# Designing a minibinder against a polyphosphate kinase-2-related domain

The target is a polyphosphate kinase-2-related domain-containing protein from Gammaproteobacteria. The binder is a minibinder of 88 residues.

Target sequence: MHLCVEFRGIKLLKYYLDISKEEQIKRLADRKHDPLKQWKISPIDSVAVKQWKAYSDARDAMLTRTHTAIAPWHIVRTDNKHLGRLNLMRDILRRLHYAGKKDKNVRPDLNIVFEFTPDCIPHQRLS

Starting binder sequence: GDEIKIRFSNDFGVLIIVIPLPPDRPLSEEQSKKVVRFLSKAIRLLMDEDDDYWFPDSPPSSSIESTLNDKDVDDGDFFLFSLSRSSS

Modelled complex:
């Protein structure tokens, strides 16, 4: 295994896309009843709903165990898909260095995209 | 050349981006346009873009790894190794 972090000439960005249980239930129901969306059904989505607590505990453990100061996790709230995509893109772009970047155009909404800390585990920050 | 590699997994809602950092040079305007186009496509795929929306292109694959050279790479539905540029 190769341990590759920012000071070794790479930058590692880690995003976890967080969705509330209620929204996951709605999305699964919508996919099951819409023939144009049934290709979107993932086995993991169904398991996550049935075993929400166990999934959430495993998620919390994974985030905590693999979060580091030099390669932190970032949480993206995705109950509103359009806002999630917009702000995730903004957060990625503000962390890239490129010509013509205007900081105000890449400022994400920090209620939607924020750095994970162990204190996020109270349910208010993670679903 | 040096390439930005993006890898993500549909199974856990995880997106991992590995960026080689040539430390003294920003991305060119052309490189940044390629990155924006690719990230837009990848993020829409990952976040299960609704709908009505499969605008510009055909439905995408379930996983991708991309570079500024625009080569699509099929990859797994999850990212266990985390830092897996697999190579160096």
């Amino acid at each position: 295994m190769h341990l590759c972090v920012e000071f070794r000439g790479i930058k590692l960005l880690k995003y976890y896309l967080d969705i509330s249980k209620e929204e996951q239930i709605k999305r699964l129901a919508d996919r099951k009843h819409d023939p144009l969306k049934q290709w979107k059904i993932s086995p993991i989505d169904s398991v996550a709903v049935k075993q929400w607590k166990a999934y959430s505990d495993a998620r919390d453990a994974m985030l905590t165990r693999t979060h580091t100061a030099i390669a932190p996790w970032h949480i993206v709230r995705t109950d509103n898909k359009h806002l999630g995509r917009l702000n995730l893109m903004r957060d990625i772009l503000r962390r890239l260095h490129y010509a013509g970047k205007k900081d105000k155009n890449v400022r994400p909404d920090l209620n939607i995209v924020f750095e994970f800390t162990p204190d996020c585990i109270p349910h208010q920050r993670l679903s | 050349g040096d390439e930005i590699k993006i890898r993500f997994s549909n199974d856990f809602g995880v997106l991992i981006i590995v960026i080689p950092l040539p430390p003294d040079r920003p991305l060119s305007e052309e490189q940044s346009k390629k990155v924006v186009r690719f990230l837009s496509k990848a993020i829409r795929l990952l976040m299960d873009e609704d709908d009505d929306y499969w605008f510009p292109d055909s439905p995408p694959s379930s996983s991708i790894e991309s570079t500024l050279n625009d080569k699509d790479v099929d990859d797994g539905d999850f990212f266990l190794f985390s830092l897996s540029r697999s190579s160096s």

Both the structures and the binding outcomes on this page come from a structure prediction model, not from experiments. Whether any of these designs really binds is unknown.

## The site

The site on the target combines an edge strand (I10 to L17), a helix (G84 to L93) and the loop after it (L96 to A99). In the starting model, the binder's strand 2 pairs with the target strand through backbone H-bonds: binder L15 with target Y15, I17 with L13, and I19 with K11. Binder helix 1 lies over the target helix, with V36 on L93, L39 on M89, and I43 on R85, L88 and M89. Further along that helix, M47 reaches T78, G84 and R85, while D48 and D50 face K81. Binder P26 and L27 meet the target loop at H97 and Y98.

Each candidate below is made from the baseline, the best design so far, and is compared with it.

## M47F

M47 sits on binder helix 1, where its side chain packs against target T78, G84 and R85. This mutation swaps a flexible, greasy side chain for a flat aromatic one. The calculation sees no real difference, and the baseline stays. F47 keeps all three contacts and adds L17 and L88. Both side chains are large and nonpolar, which probably explains why they are interchangeable here.

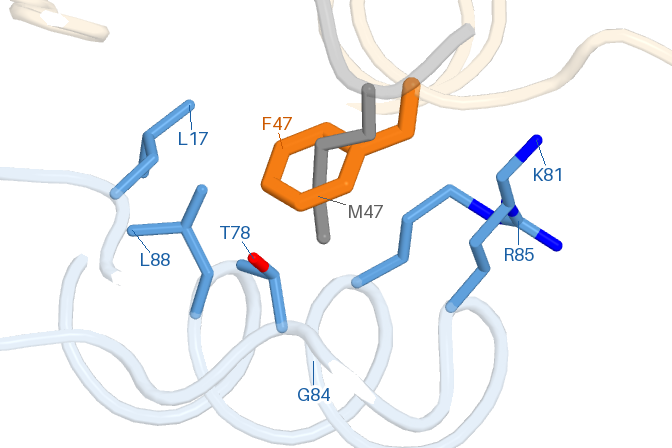
M47F in the binder, with the old side chain in gray, the new one in orange and target residues L17, T78, K81, G84, R85 and L88 in blue. Dashes in these pictures mark polar contacts in a single prediction; only those that persist from model to model count as bonds in the text.

## D50Q

D50, one turn further along helix 1, forms a salt bridge with target K81. Glutamine keeps the polarity but drops the charge. Predicted affinity is essentially unchanged, so the baseline stays. The pose shifts, and Q50 now packs on L17 and I19 and H-bonds to T78 and to the backbone of L17. Nearby, binder D51 forms a salt bridge with R27. These new contacts may make up for the lost one.

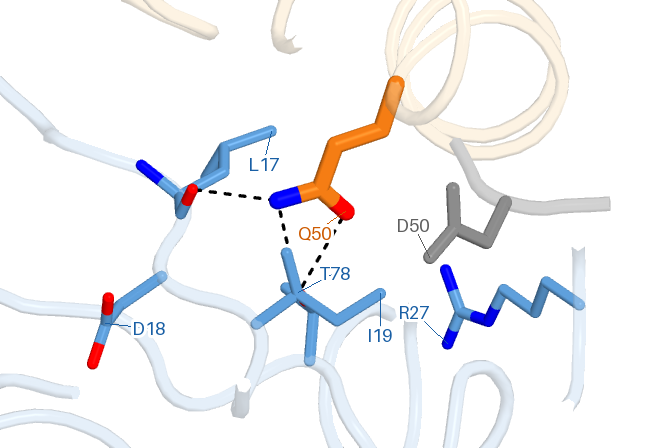
D50Q in the binder, with target residues L17, D18, I19, R27 and T78.

## D50A

The same aspartate is now cut back to alanine, which can neither pair with K81 nor H-bond through its side chain. This candidate also ranks level with the baseline, which is kept. The pose shifts again, and A50 has no lasting contact with the target. With two uncharged replacements tolerated, the salt bridge to K81 seems to add little to the predicted affinity.

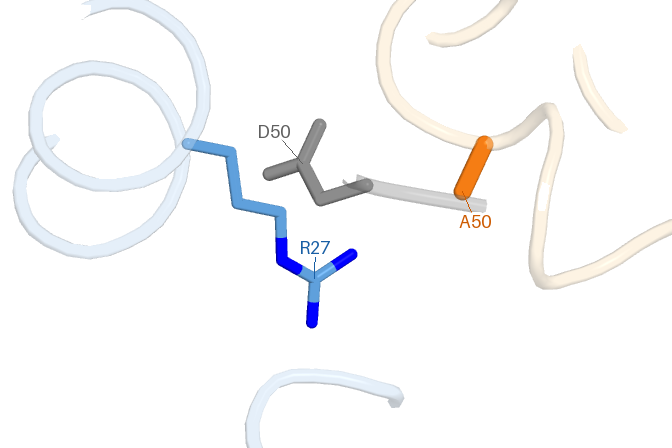
D50A in the binder, with target residue R27.

## P20E with D51A

Two mutations come together here. P20, at the end of binder strand 2, lies loosely near target G9 and I10. D51, on helix 1, sits near K40 without a firm contact. The pair is expected to enhance affinity, and this candidate becomes the new baseline. E20 stays loosely near G9 and I10, and A51 ends up close to K81. The clearer changes are in strand 2, where L15 now packs on L17, and I16 on K14 and W73. That extra packing fits the better ranking, but the two mutations were not tested apart, so neither can be credited.

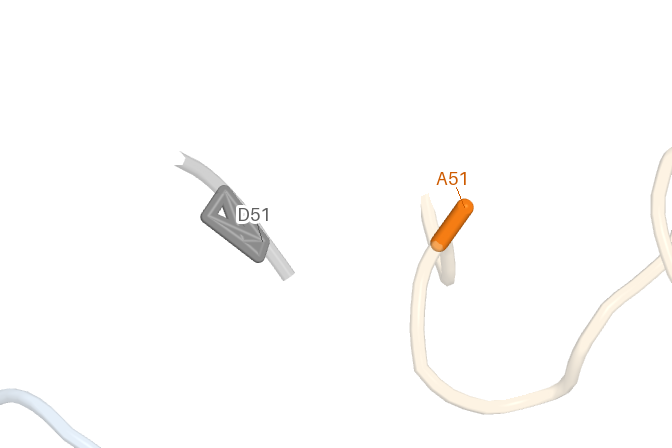
D51A in the binder, with no target residue close enough to be drawn.

## M47R with F55W

In the current baseline, M47 still packs on T78, G84 and R85, and its backbone H-bonds to R85. F55, in the loop after helix 1, packs on target A48. The double mutation is disfavored by the calculation, and the baseline stands. R47 touches only R85, W55 hovers near K81, and neighboring W54 loses L17 and I19. Placing an arginine beside the target's own arginine probably hurts, though the share due to F55W is unknown.

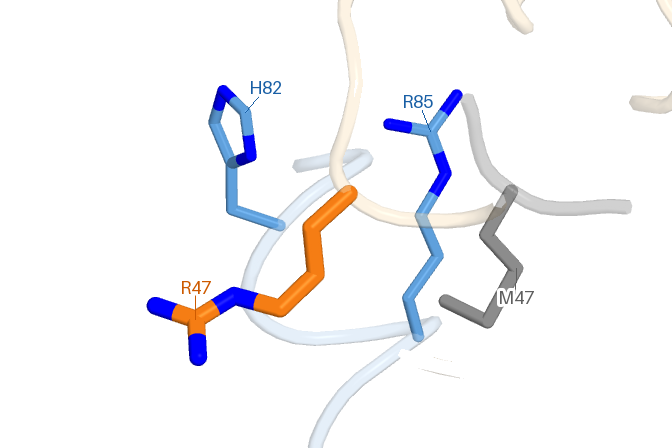
M47R in the binder, with target residues H82 and R85.

## I19T

I19 is in strand 2. Its backbone pairs with target K11 while its side chain packs on L96. Threonine is smaller and more polar. The mutation is expected to reduce affinity, so it is not carried forward. The backbone pairing with K11 survives, but the packing on L96 is gone, and binder L21 no longer packs on K11. The likely reason is the loss of greasy surface.

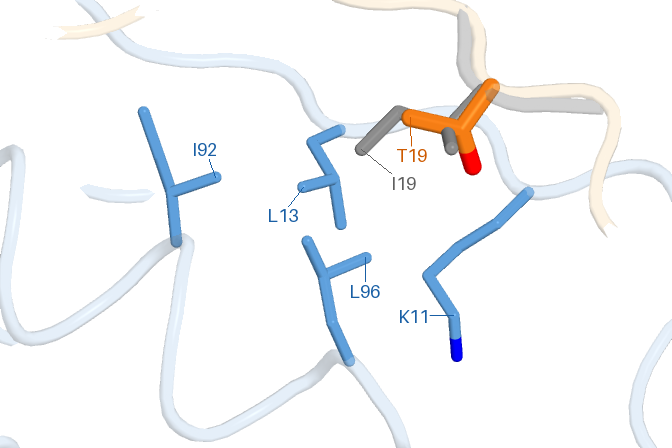
I19T in the binder, with target residues K11, L13, I92 and L96.

## I19H

At the same position, histidine brings a bulky but polar ring. The predicted loss is large, and the baseline remains. Curiously, H19 keeps the backbone pairing and packs on both K11 and L96. Elsewhere, I16 lets go of K14, and W54 of L17 and I19. A polar ring is probably a poor match for this greasy patch, but the contacts alone don't account for so steep a drop.

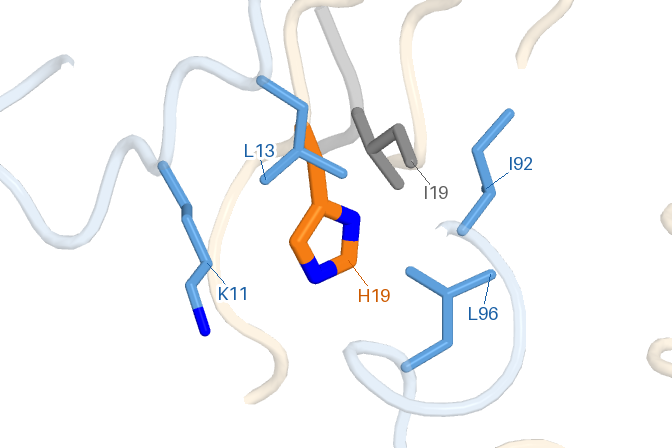
I19H in the binder, with target residues K11, L13, I92 and L96.

## P23K

P23 lies in the loop after strand 2, loosely near target R8 and G9. Lysine adds length and a positive charge. The candidate ranks about the same as the baseline, which is retained. K23 is still only near R8. Two positive charges offer each other no attraction, but with contact this loose the charge seems to matter little.

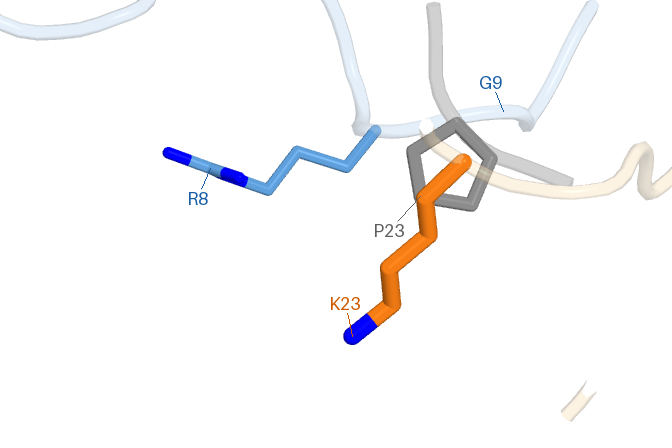
P23K in the binder, with target residues R8 and G9.

## L39F

L39, in the middle of helix 1, packs on target M89 and I92. Phenylalanine is larger but just as greasy. The calculation rates the two about equally, and the baseline does not change. F39 holds both contacts. The pose shifts, with small gains, such as M47 on L88, set against losses, such as the backbone H-bond between L27 and A99. Keeping a nonpolar side chain here is probably what preserves the ranking.

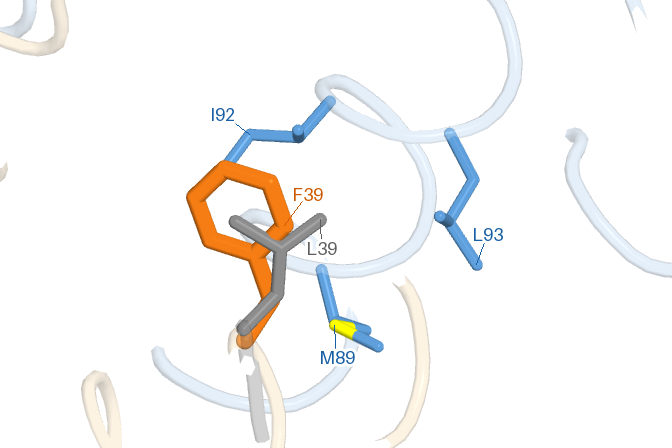
L39F in the binder, with target residues M89, I92 and L93.

## S87E

S87 is next to last in the binder chain and has no lasting contact with the target. Glutamate adds a negative charge in a region where the target shows R90 and K104. No meaningful change in affinity is predicted, and the baseline is kept. E87 makes no lasting contact either, which fits the flat result.

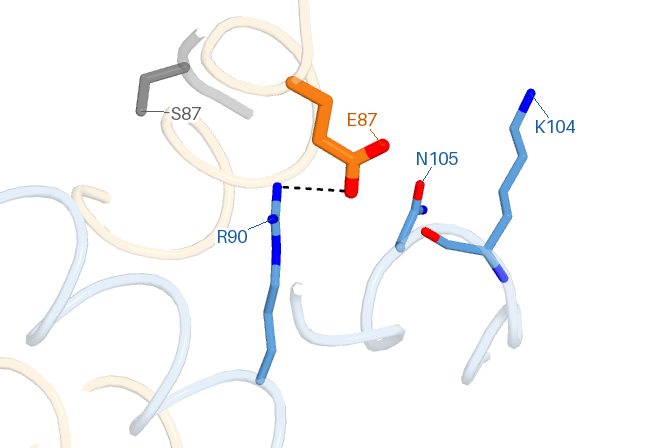
S87E in the binder, with target residues R90, K104 and N105.

## I43L with M47R

I43 packs on target R85, L88 and M89, and M47, one turn along, on T78, G84 and R85. Both change at once. The candidate is expected to bind less well, so the baseline holds. L43 keeps L88 and M89, and its backbone H-bonds to R85, while R47 is left merely near R85. Binder D48 gains a salt bridge with K81, evidently not enough to compensate. Like charges at R47 and R85 are again a plausible cause, but the effect of I43L is not separated out.

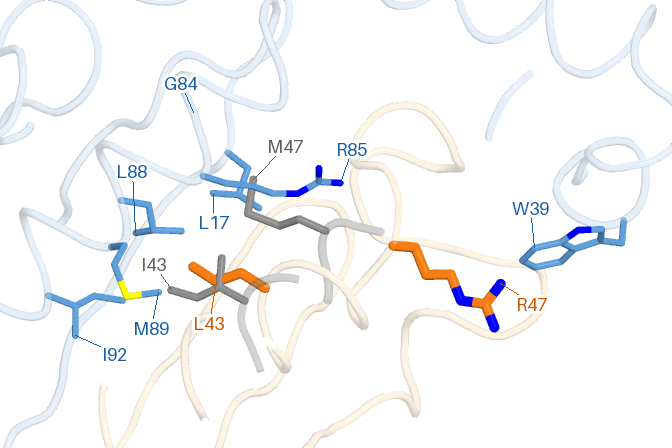
I43L and M47R in the binder, with target residues L17, W39, G84, R85, L88, M89 and I92.

## L39Q

Here L39, with its contacts to M89 and I92, becomes glutamine, similar in length but polar. The calculation disfavors this strongly, and the baseline stays in place. The model no longer places the binder with confidence, so there are no new contacts to interpret. Since phenylalanine is tolerated here, the trouble is probably the polar group in a greasy spot.

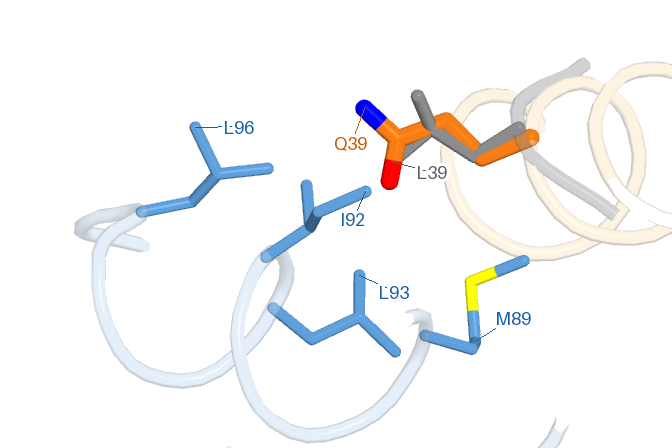
L39Q in the binder, with target residues M89, I92, L93 and L96.

## F55Y

F55 packs on target A48 from the loop after helix 1. Tyrosine keeps the ring and adds a hydroxyl. The result is level with the baseline, which is not replaced. Y55 drifts from A48 to the neighborhood of V47, and W54 loses its packing on I19. This contact is probably peripheral, so loosening it costs little.

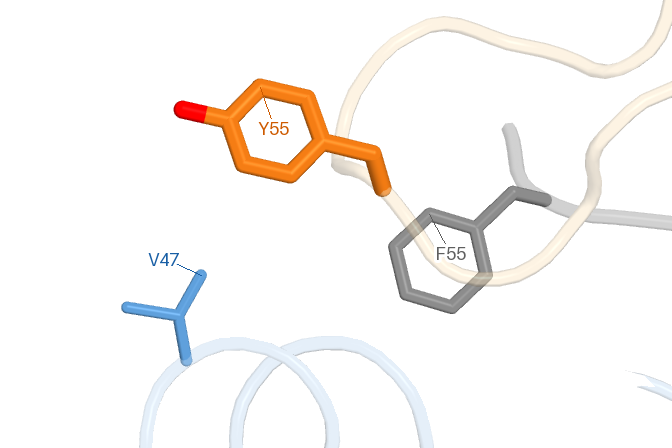
F55Y in the binder, with target residue V47.

## S32L

S32, early in helix 1, packs on target Y98. Leucine is larger and nonpolar. The mutation is expected to enhance affinity, and the candidate becomes the baseline. L32 still packs on Y98. Around it, L27 moves its packing from Y98 to L96 and loses its backbone H-bond with A99, and L39 loses I92. A larger greasy surface against the tyrosine ring is the likeliest source of the gain.

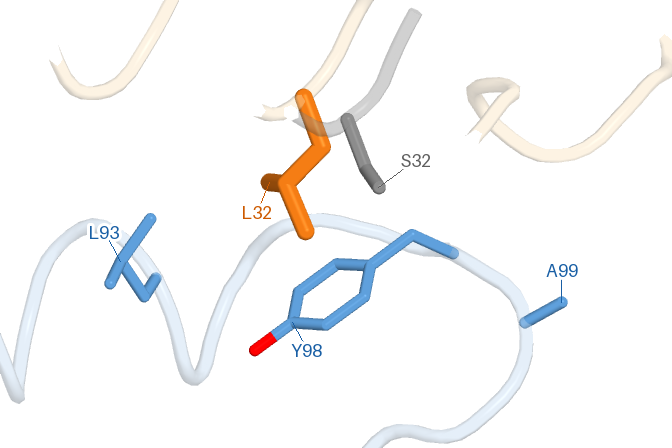
S32L in the binder, with target residues L93, Y98 and A99.

## D50L

In the current baseline, D50 forms its salt bridge with target K40 rather than K81. Leucine replaces the charge with a bulky greasy group. The change is expected to reduce affinity and is dropped. L50 packs on L17 and L39 regains I92, but the pose shifts and strand 2 loses I16's packing on K14. Alanine was tolerated here in the starting design, so the bulk of the leucine, not just the missing charge, may be the problem.

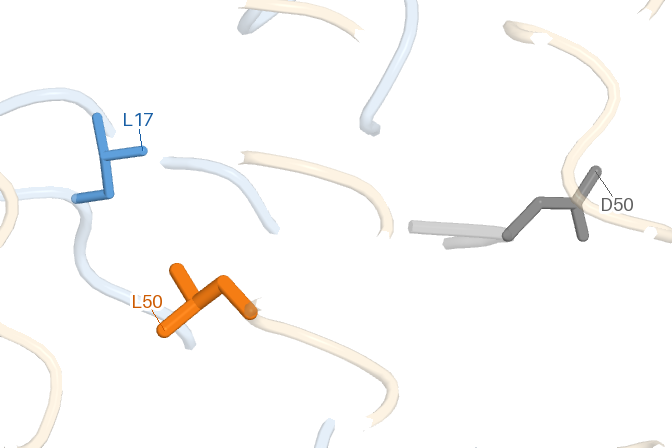
D50L in the binder, with target residue L17.

## L46A

L46, on helix 1, has no lasting contact with the target in this baseline. Alanine removes most of its side chain. The calculation favors the smaller residue, and this candidate becomes the baseline. A46 lies only near L17. Farther away, L39 packs on I92 again and F79, on binder helix 2, now packs on L86 and M89, while I17 loses I92. The added helix contacts fit the gain, but how trimming L46 leads to them is not clear.

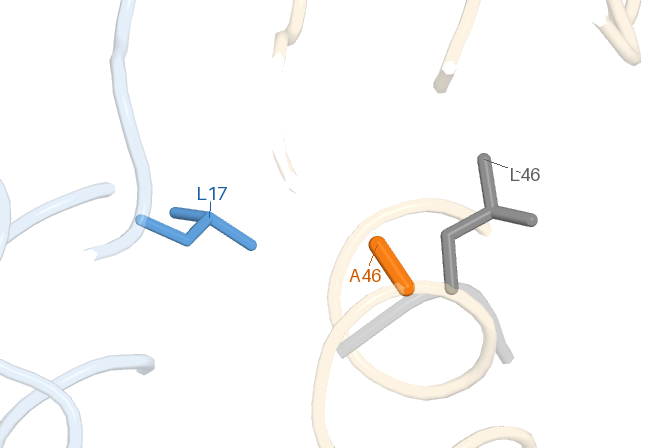
L46A in the binder, with target residue L17.

## L27H

L27, in the loop before helix 1, has a backbone H-bond with target H97 and packs on Y98. Histidine is polar and aromatic. The mutation is strongly disfavored, leaving the baseline as it is. H27 packs on H97 and Y98, and its backbone pairs with A99 instead. P26 loses H97, and S86 loses its H-bond to N105. Giving up a purely greasy side chain may be part of the cause, but the contacts don't fully explain so large a loss.

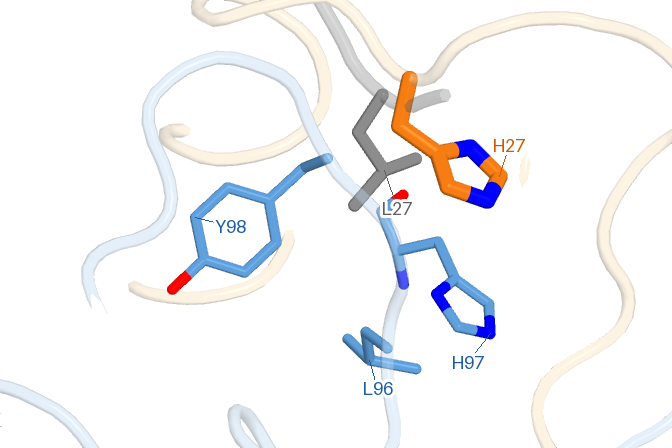
L27H in the binder, with target residues L96, H97 and Y98.

## The final design

The best design carries P20E, D51A, S32L and L46A, and its predicted affinity is far better than that of the starting design.

Final binder sequence: GDEIKIRFSNDFGVLIIVIELPPDRPLSEEQLKKVVRFLSKAIRLAMDEDADYWFPDSPPSSSIESTLNDKDVDDGDFFLFSLSRSSS

The model is confident of this interface. The strand pairing is intact, and L32, V36, L39, I43 and M47 line helix 1 against the target. Helix 2 now takes part as well: F79 packs on L86, M89, R90 and L93, and D75 forms a salt bridge with R85, as does D48 on helix 1.

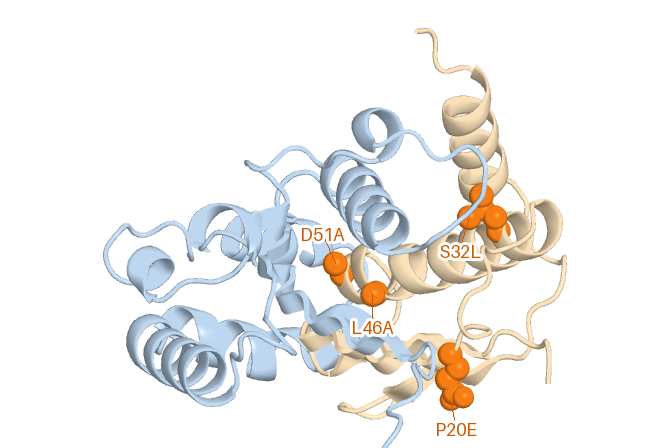
The whole final complex, with the target in pale blue, the binder in pale orange and the side chains that differ from the start as orange spheres.

## What this target wants from a binder

The predictions favor a binder strand that pairs with the target's edge strand and carries a greasy side chain at position 19, by L96. Threonine is worse there and histidine much worse, even though both keep the backbone pairing.

On helix 1, position 39 needs a nonpolar side chain over M89 and I92: leucine and phenylalanine rank alike, while glutamine is strongly disfavored. Position 47 accepts methionine or phenylalanine. Arginine there appears only in two losing pairs, so avoiding a positive charge next to R85 is sensible but not proven. At position 32, leucine is favored over serine against Y98. In the loop, leucine at position 27 is much preferred to histidine.

Position 50 does not depend on its charge, since glutamine and alanine are both tolerated, but leucine is disfavored. At position 46, where leucine had no lasting contact, alanine is preferred. The benefit of P20E and D51A belongs to the pair until each is tested alone. Positions 23, 55 and 87 look permissive for the single mutations tried, so they offer little leverage over predicted affinity.